Sequence changes in a nanobody modelled against a bacterial DUF2283 domain-containing protein

Target, DUF2283 domain-containing protein: MTLAKIDLSLYTQLVTNIKHLPSQDFYLSYDAKADVVYINFQNPAASADDSELTHDDVIIRYNKHDEIIGLTILHASKR

Starting nanobody (numbered sequentially, not by an antibody scheme): QVQLVESGGGLVQAGGSLRLSCAASGFTGYPLLMAWYRQAPGKEREWVAAILASKGTTRYADSVKGRFTISRDNAKNTVYLQMNSLKPEDTAVYYCNVLVVLGDGLQKNYWGQGTQVTVSA

Co-folded model of the target and the binder:
Amino acid sequence: MTLAKIDLSLYTQLVTNIKHLPSQDFYLSYDAKADVVYINFQNPAASADDSELTHDDVIIRYNKHDEIIGLTILHASKR
Amino acid sequence: QVQLVESGGGLVQAGGSLRLSCAASGFTGYPLLMAWYRQAPGKEREWVAAILASKGTTRYADSVKGRFTISRDNAKNTVYLQMNSLKPEDTAVYYCNVLVVLGDGLQKNYWGQGTQVTVSA
Repeated sequence: MTLAKIDLSLYTQLVTNIKHLPSQDFYLSYDAKADVVYINFQNPAASADDSELTHDDVIIRYNKHDEIIGLTILHASKR
Repeated sequence: QVQLVESGGGLVQAGGSLRLSCAASGFTGYPLLMAWYRQAPGKEREWVAAILASKGTTRYADSVKGRFTISRDNAKNTVYLQMNSLKPEDTAVYYCNVLVVLGDGLQKNYWGQGTQVTVSA
């Protein structure tokens, strides 16, 4: 990738709601083959004690204290 | 090493049924989500159905709702797809997909090699 080809408006739009996020640090990756976004709120990522699949096709992962430690966003590009 | 082995594909006439199976082995974490995808010639791979390994919550693409049923056997790390009322439009290579939470807490998708399903008119 060359830096001369970056559309900066995509990235500034991405951070529009940054003040409302529950953590100042989070780790995001995208698996294009499955069309899934992983968001982890810890580094290193933690193992979950529980998970749920919402009706909006998001898997929420929780630790043993019922704190959210990550999200797995299915069908990420179709939203 | 991680292996996903699909079986149950074949040739069937429209209106018929097939049952796909996918056995997963060789990973050190645990399954989070198991799914089936399909890809017809000249088309993009599309999601078909998914099941949350822990609670068994299921989701289906609109094109298969009411005809296909996903299920799993956690003791065998196996996911199934019961396909009823098959249509020629269901013709595709069907891929098993397992999203695993690894020992370090990171997530990784594993894919099978695919099994051909052909539905004749």

All structures and binding outcomes described here were predicted by computation, and none was measured.

Round 1 changed leucine 33 to isoleucine in CDR1, and predicted affinity fell. Leu33 had packed against the target's Ile59 and Leu74, whereas the variant could not be placed reliably. Branching nearer the backbone may have fitted this hydrophobic patch poorly. The starting design remained the parent sequence.

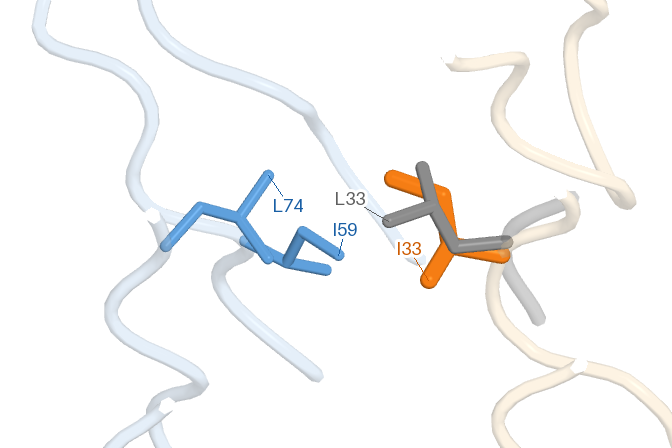
Leucine 33 to isoleucine beside target Ile59 and Leu74, with the old side chain in gray, the new one in orange and target residues in blue. In every panel, a dashed line is a polar contact in that particular model; only those that persist from model to model count as bonds in the text.

Round 2 changed glycine 103 to alanine and asparagine 109 to lysine in CDR3, and predicted binding was much weaker. Gly103 had only grazed target Ser47, but Asn109 had hydrogen-bonded to target Asp31 and Tyr38. No dependable complex emerged, perhaps because lysine was too long to reproduce those bonds. Neither change was kept.

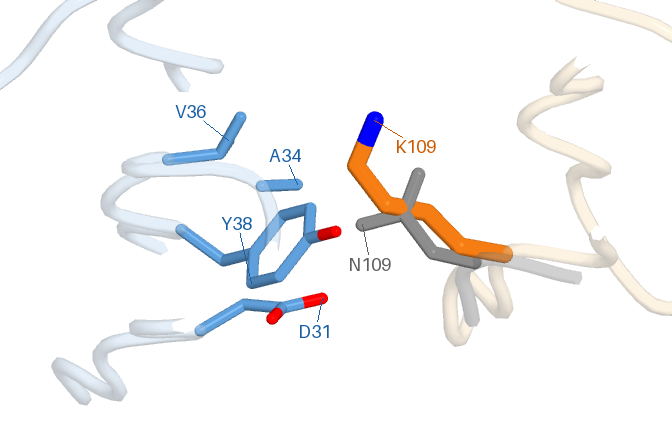
Asparagine 109 to lysine, with target Asp31, Ala34, Val36 and Tyr38.

In round 3, leucine 32 to tryptophan and lysine 55 to tyrosine were predicted to be severely damaging and were discarded. Leu32 had rested on target Ile59, while Lys55 in CDR2 had formed a salt bridge with target Asp50 and hydrogen-bonded to the Ser51 backbone. The variant's placement was uncertain, and either added bulk or lost charge could have been responsible.

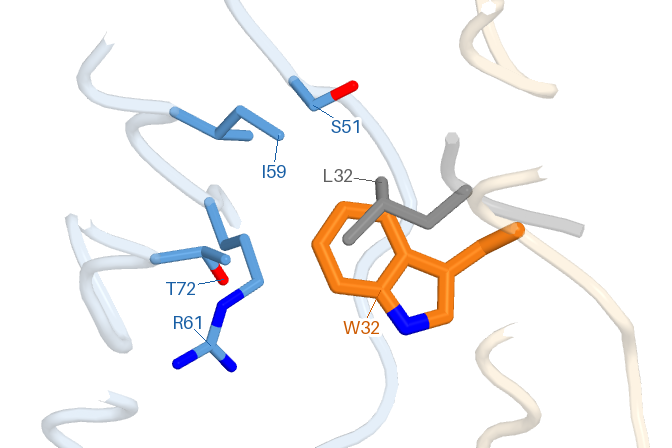
Leucine 32 to tryptophan, with target Ser51, Ile59, Arg61 and Thr72.

Round 4 combined leucine 33 to methionine, leucine 106 to arginine and glutamine 107 to glutamate, and predicted affinity rose. Met33 preserved the packing on target Ile59 and Leu74, and Arg106 made no lasting contact. Glu107 retained glutamine's contacts with target Tyr38, Arg61 and Thr72 while adding a salt bridge to Arg61. That charge pairing was a plausible, though not isolated, source of the gain. This variant became the parent sequence.

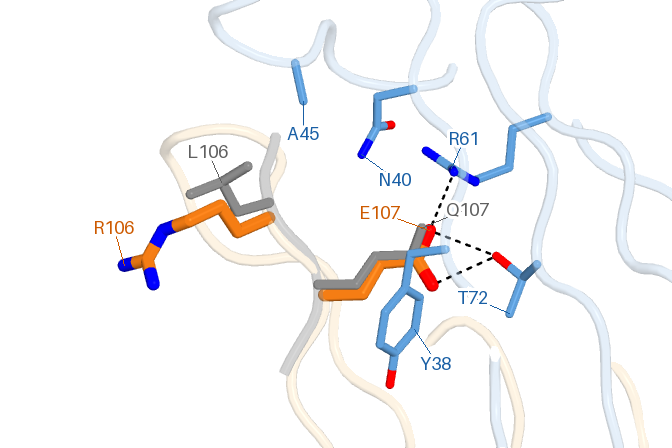
Glutamine 107 to glutamate and leucine 106 to arginine, with target Tyr38, Asn40, Ala45, Arg61 and Thr72.

Round 5 changed valine 101 to isoleucine in CDR3, which was computed to be favorable and was carried forward. Valine had made no consistent contact, and the larger isoleucine only brushed target Ala48, so the contacts did little to explain the improvement.

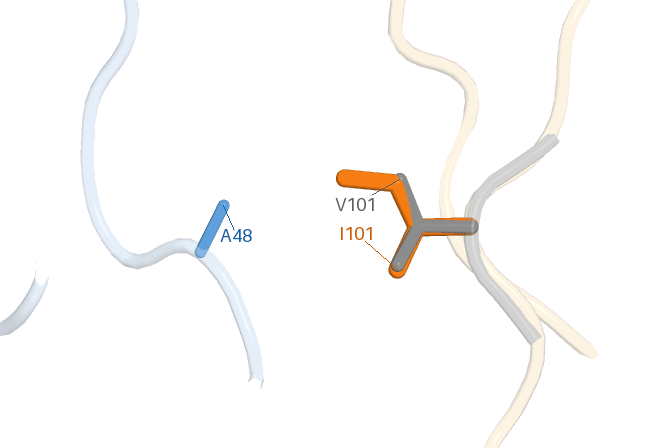
Valine 101 to isoleucine, with target Ala48.

In round 6, lysine 55 to glutamine and asparagine 109 to histidine were expected to reduce affinity sharply and were not kept. The model gave no trustworthy arrangement. Neutral glutamine could not replace the salt bridge to target Asp50, and a histidine ring may have disturbed the hydrogen bonds to target Asp31 and Tyr38.

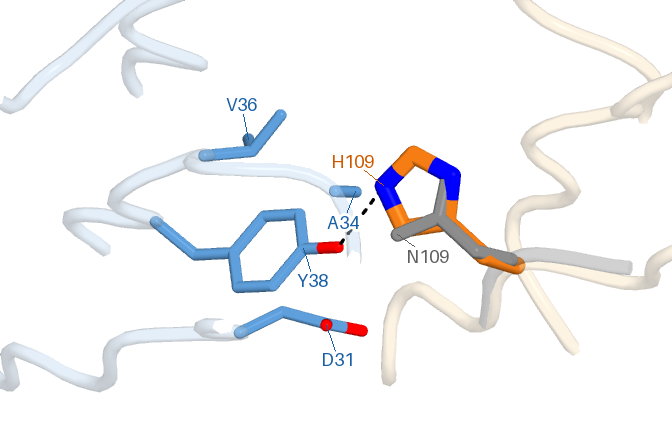
Asparagine 109 to histidine, with target Asp31, Ala34, Val36 and Tyr38.

Round 7 changed glycine 103 to aspartate and glycine 105 to asparagine, and predicted binding was stronger. Asp103 had no persistent partner. Where Gly105 had merely skimmed a target loop, Asn105 packed against its Ala45, Ala46 and Ser47 and hydrogen-bonded to the Ala45 backbone. An amide suits exposed backbone, making Asn105 the likelier contributor, although the nanobody's framework Trp47 also gained contact with target Asp57. Both changes entered the parent sequence.

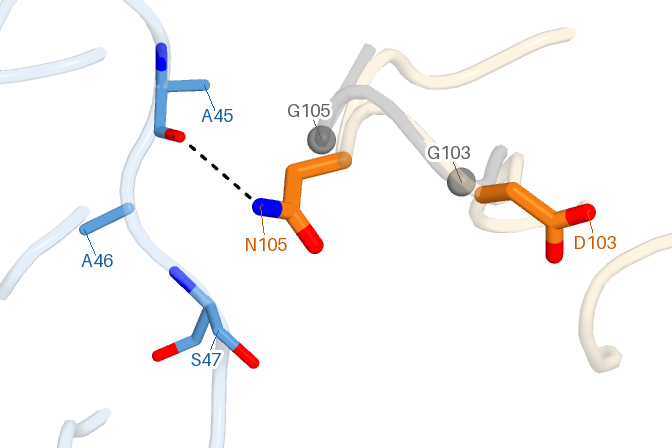
Glycine 105 to asparagine and glycine 103 to aspartate, with target Ala45, Ala46 and Ser47.

Round 8 introduced threonine 57 to lysine, aspartate 104 to isoleucine and glutamate 107 to aspartate, and predicted affinity fell steeply. Thr57 had packed on target Leu53, and Asp104 had scarcely reached target Ala45. The shorter Asp107 may have been unable to span target Arg61 and Thr72, but no reliable structure was available to show this. The parent sequence stood.

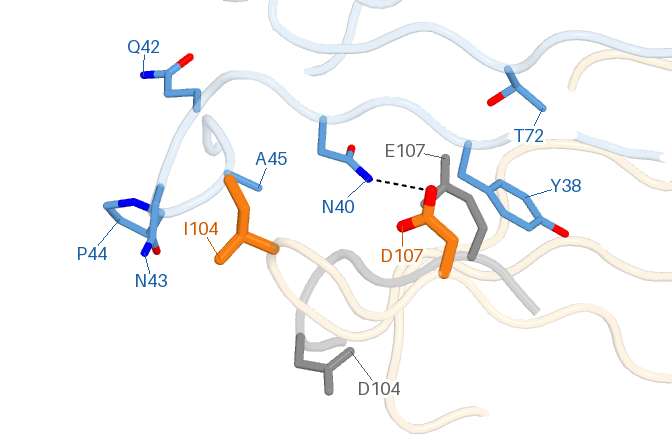
Glutamate 107 to aspartate and aspartate 104 to isoleucine, with target Tyr38, Asn40, Ala45, Thr72 and neighbors.

In round 9, alanine 50 to aspartate, leucine 52 to histidine and asparagine 105 to valine were computed to be highly unfavorable and were dropped. Ala50 had lain near target Leu53 and Leu74, and Leu52 had covered target Ser51, Glu52, Leu53 and Ile59. No convincing complex formed. Polar groups probably suited this largely hydrophobic surface poorly, and valine lacked the amide of Asn105.

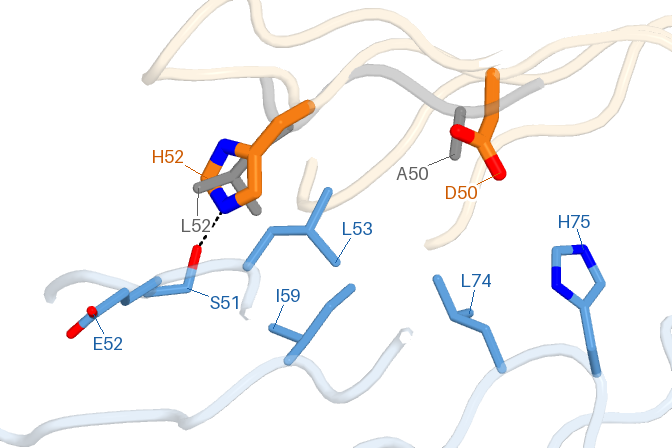
Leucine 52 to histidine and alanine 50 to aspartate, with target Ser51, Glu52, Leu53, Ile59, Leu74 and His75.

Round 10 changed glutamate 107 to proline, and predicted binding was weaker, so glutamate stayed. Proline still packed on target Tyr38 but lost the salt bridge to Arg61 and the hydrogen bond to Thr72, suggesting that packing alone was insufficient here.

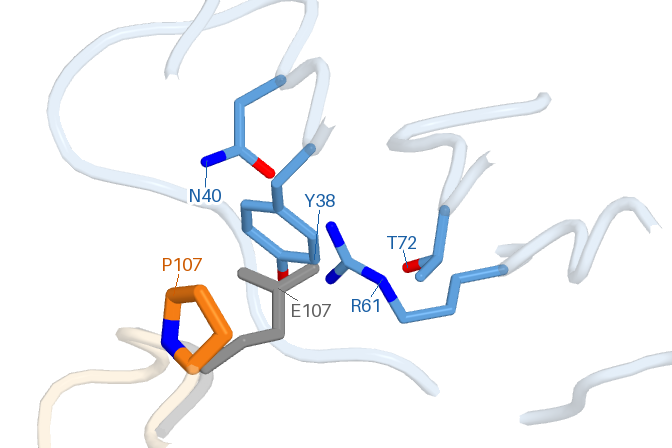
Glutamate 107 to proline, with target Tyr38, Asn40, Arg61 and Thr72.

Round 11 combined leucine 32 to isoleucine, leucine 52 to tyrosine and arginine 59 to isoleucine, which were predicted to be very damaging and were rejected. The binding mode became uncertain. Both leucines had packed on target Ile59. The nanobody's Arg59 had lain along target Leu53, hydrogen-bonded to the His55 backbone and formed a salt bridge with Asp57, and isoleucine could supply neither polar interaction.

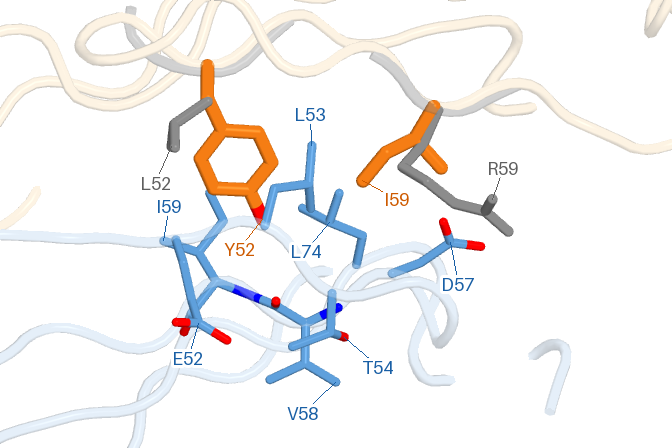
Leucine 52 to tyrosine and arginine 59 to isoleucine, overlaid on the parent complex, with target Glu52, Leu53, Thr54, Asp57 and Ile59.

In round 12, leucine 32 to proline and isoleucine 101 to valine were expected to reduce affinity greatly, and the parent sequence was retained. In the parent, Leu32 packed on target Ile59 and Arg61, and Ile101 lightly touched Arg61. The variant had no dependable placement. Proline may have distorted CDR1, and valine undid the gain of round 5.

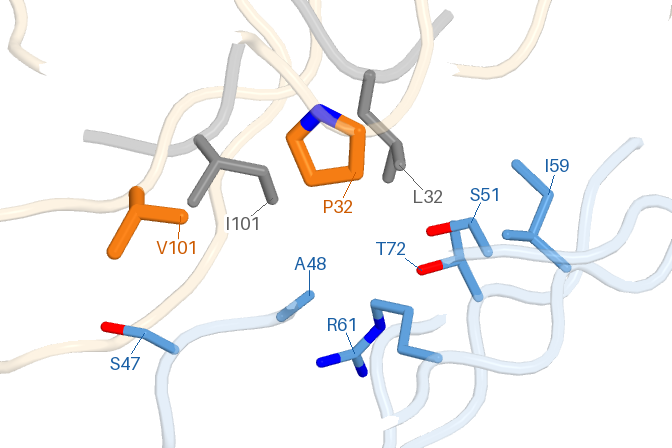
Leucine 32 to proline and isoleucine 101 to valine, with target Ser47, Ala48, Ser51, Ile59, Arg61 and Thr72.

Round 13 changed arginine 59 to serine and leucine 99 to proline. Predicted affinity fell markedly, and neither was kept. Ser59 hydrogen-bonded to target Asp57 but gave up the salt bridge and the contacts with Leu53 and His55. Pro99 in CDR3 barely reached target Tyr38, on which leucine had packed. New contacts elsewhere apparently did not compensate.

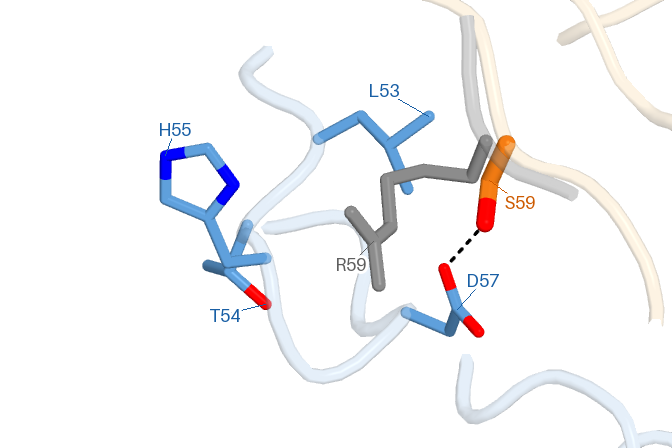
Arginine 59 to serine, with target Leu53, Thr54, His55 and Asp57.

In round 14, leucine 52 to valine, threonine 57 to glycine and asparagine 109 to histidine were computed to be strongly unfavorable and were set aside. Val52 lost target Ser51 and Glu52, and Gly57 hardly touched target Leu53. His109 kept the hydrogen bond to target Tyr38 but only packed on Asp31. Thinner CDR2 packing and the missing hydrogen bond may both have contributed.

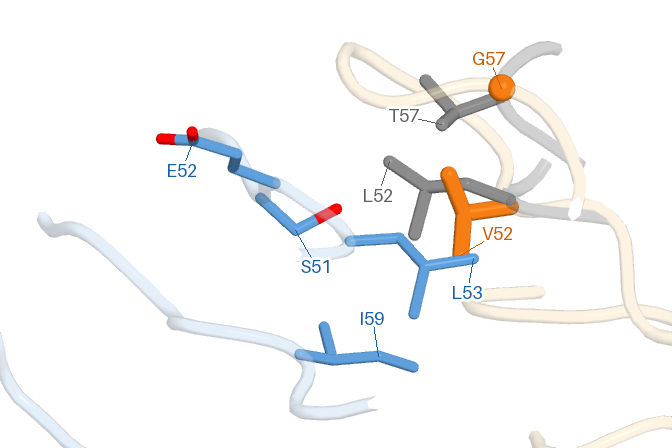
Leucine 52 to valine and threonine 57 to glycine, with target Ser51, Glu52, Leu53 and Ile59.

Round 15 changed leucine 52 to isoleucine, and predicted binding was weaker. Isoleucine touched the same target residues, although the nanobody's Trp47 lost contact with target Asp57. The contacts offered little explanation beyond a possible difference in fit, and leucine was retained.

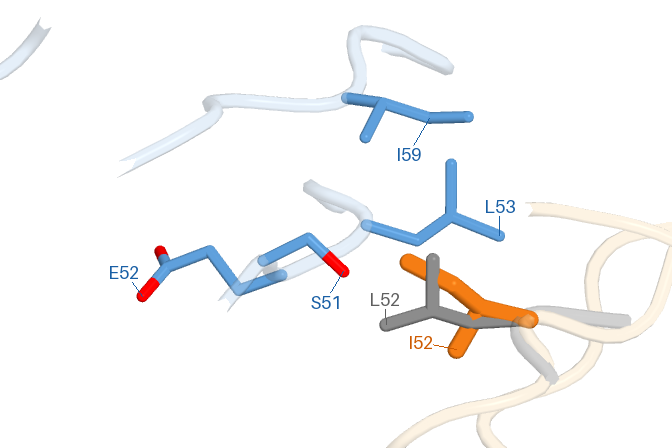
Leucine 52 to isoleucine, with target Ser51, Glu52, Leu53 and Ile59.

Round 16 reverted methionine 33 to leucine, isoleucine 101 to valine and arginine 106 to leucine, and predicted affinity fell. Leu33 still packed on target Ile59 and Leu74, while Val101 packed on target Arg61 and Leu106 on target Tyr27 and Asn40. Additional packing thus did not ensure a gain. Losses elsewhere, including a salt bridge from framework Glu44 to target Lys78, may have mattered. The parent sequence was unchanged.

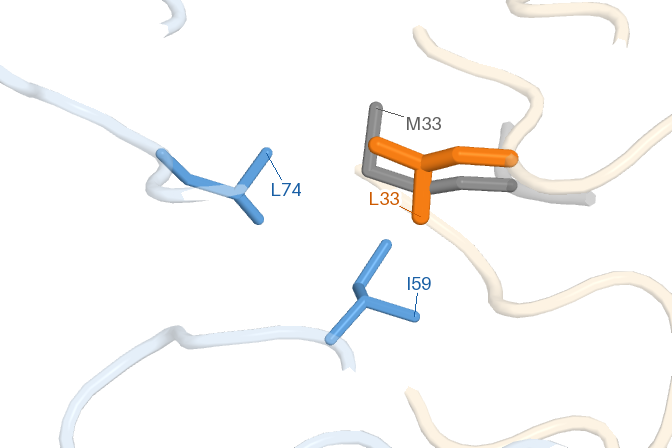
Methionine 33 to leucine, with target Ile59 and Leu74.

In round 17, tyrosine 30 to methionine, leucine 32 to phenylalanine and aspartate 104 to glutamate were predicted to be severely damaging and were not adopted. The complex could not be modelled reliably. Tyr30 and Asp104 had only grazed target Ala48 and Ala45, respectively, so crowding of target Ile59 and Arg61 by Phe32 was a plausible cause.

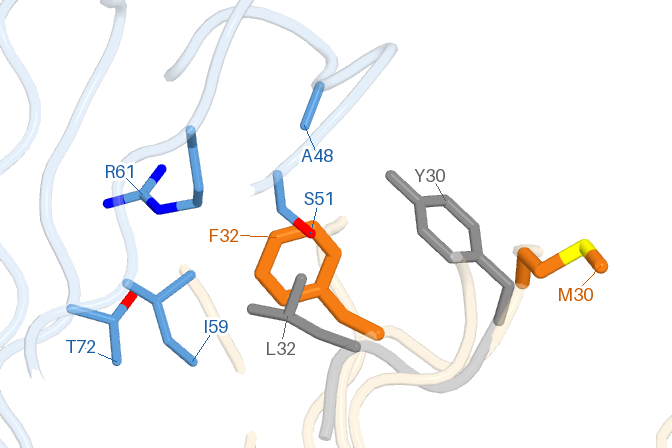
Leucine 32 to phenylalanine and tyrosine 30 to methionine, with target Ala48, Ser51, Ile59, Arg61 and Thr72.

Round 18 changed alanine 53 to valine and lysine 108 to tyrosine, which were predicted to be tolerated, leaving affinity about the same. Neither position engaged the target consistently before or afterward. The parent sequence was not replaced.

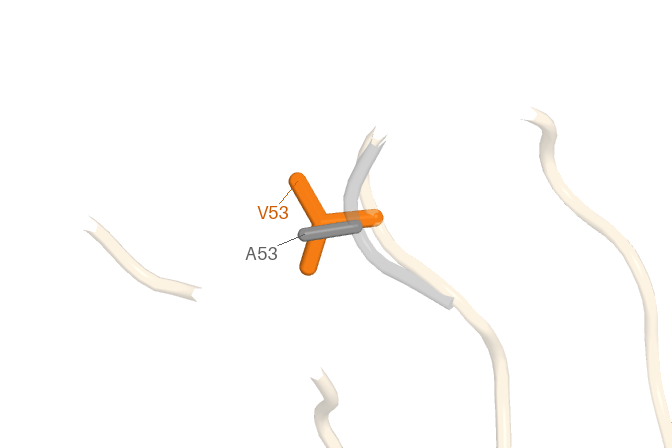
Alanine 53 to valine, with no target residue near enough to be drawn.

Round 19 changed glutamate 107 to leucine, and predicted binding was far weaker, so the change was discarded. Leucine packed on target Tyr38 and Arg61 but could neither pair with the arginine's charge nor hydrogen-bond to Thr72. As with proline, losing these polar interactions probably mattered.

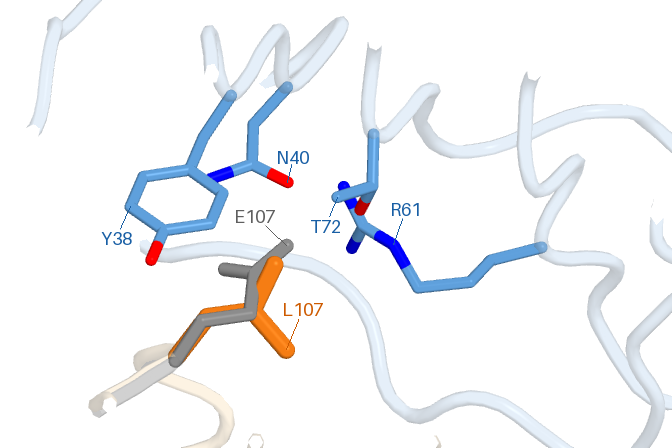
Glutamate 107 to leucine, with target Tyr38, Asn40, Arg61 and Thr72.

The best design was that of round 7, carrying Met33, Ile101, Asp103, Asn105, Arg106 and Glu107. Its predicted binding was far stronger than that of the starting nanobody, and its interface was modelled with moderate confidence.

Final nanobody: QVQLVESGGGLVQAGGSLRLSCAASGFTGYPLMMAWYRQAPGKEREWVAAILASKGTTRYADSVKGRFTISRDNAKNTVYLQMNSLKPEDTAVYYCNVLVILDDNREKNYWGQGTQVTVSA

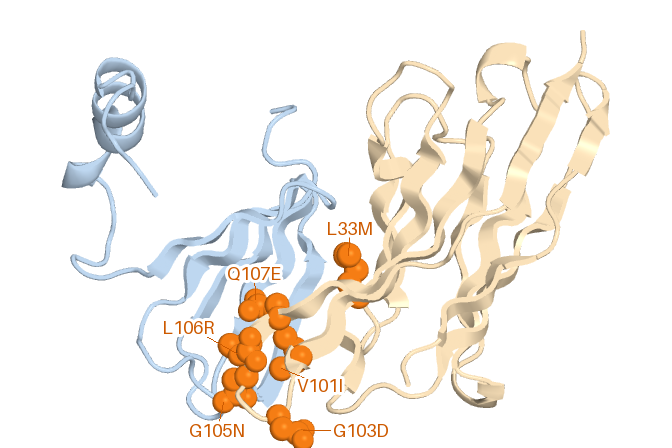
The whole final complex, with the target in pale blue, the nanobody in pale orange and side chains differing from the start as orange spheres.

Overall, the predictions favored aliphatic side chains over the target's Leu53, Ile59 and Leu74, supplied by nanobody Leu32, Met33 and Leu52, with Thr57 alongside and Leu99 on target Tyr38. Around this packing they favored complementary charges: Glu107 against target Arg61, Lys55 against target Asp50 and Arg59 against target Asp57. The preferred design also used Asn109 to hydrogen-bond to target Asp31 and Tyr38 and Asn105 to engage the target's Ala45 backbone, while framework Tyr37 and Trp111 rested on target Ala34. Isoleucine was preferred to valine at nanobody position 101, for unclear reasons.

Single changes argued against isoleucine at nanobody positions 33 and 52 and against nonpolar replacements for Glu107. Less directly, since other changes accompanied them, the predictions disfavored aromatic residues or proline at position 32, loss of positive charge at 55 or 59, and larger side chains at 109.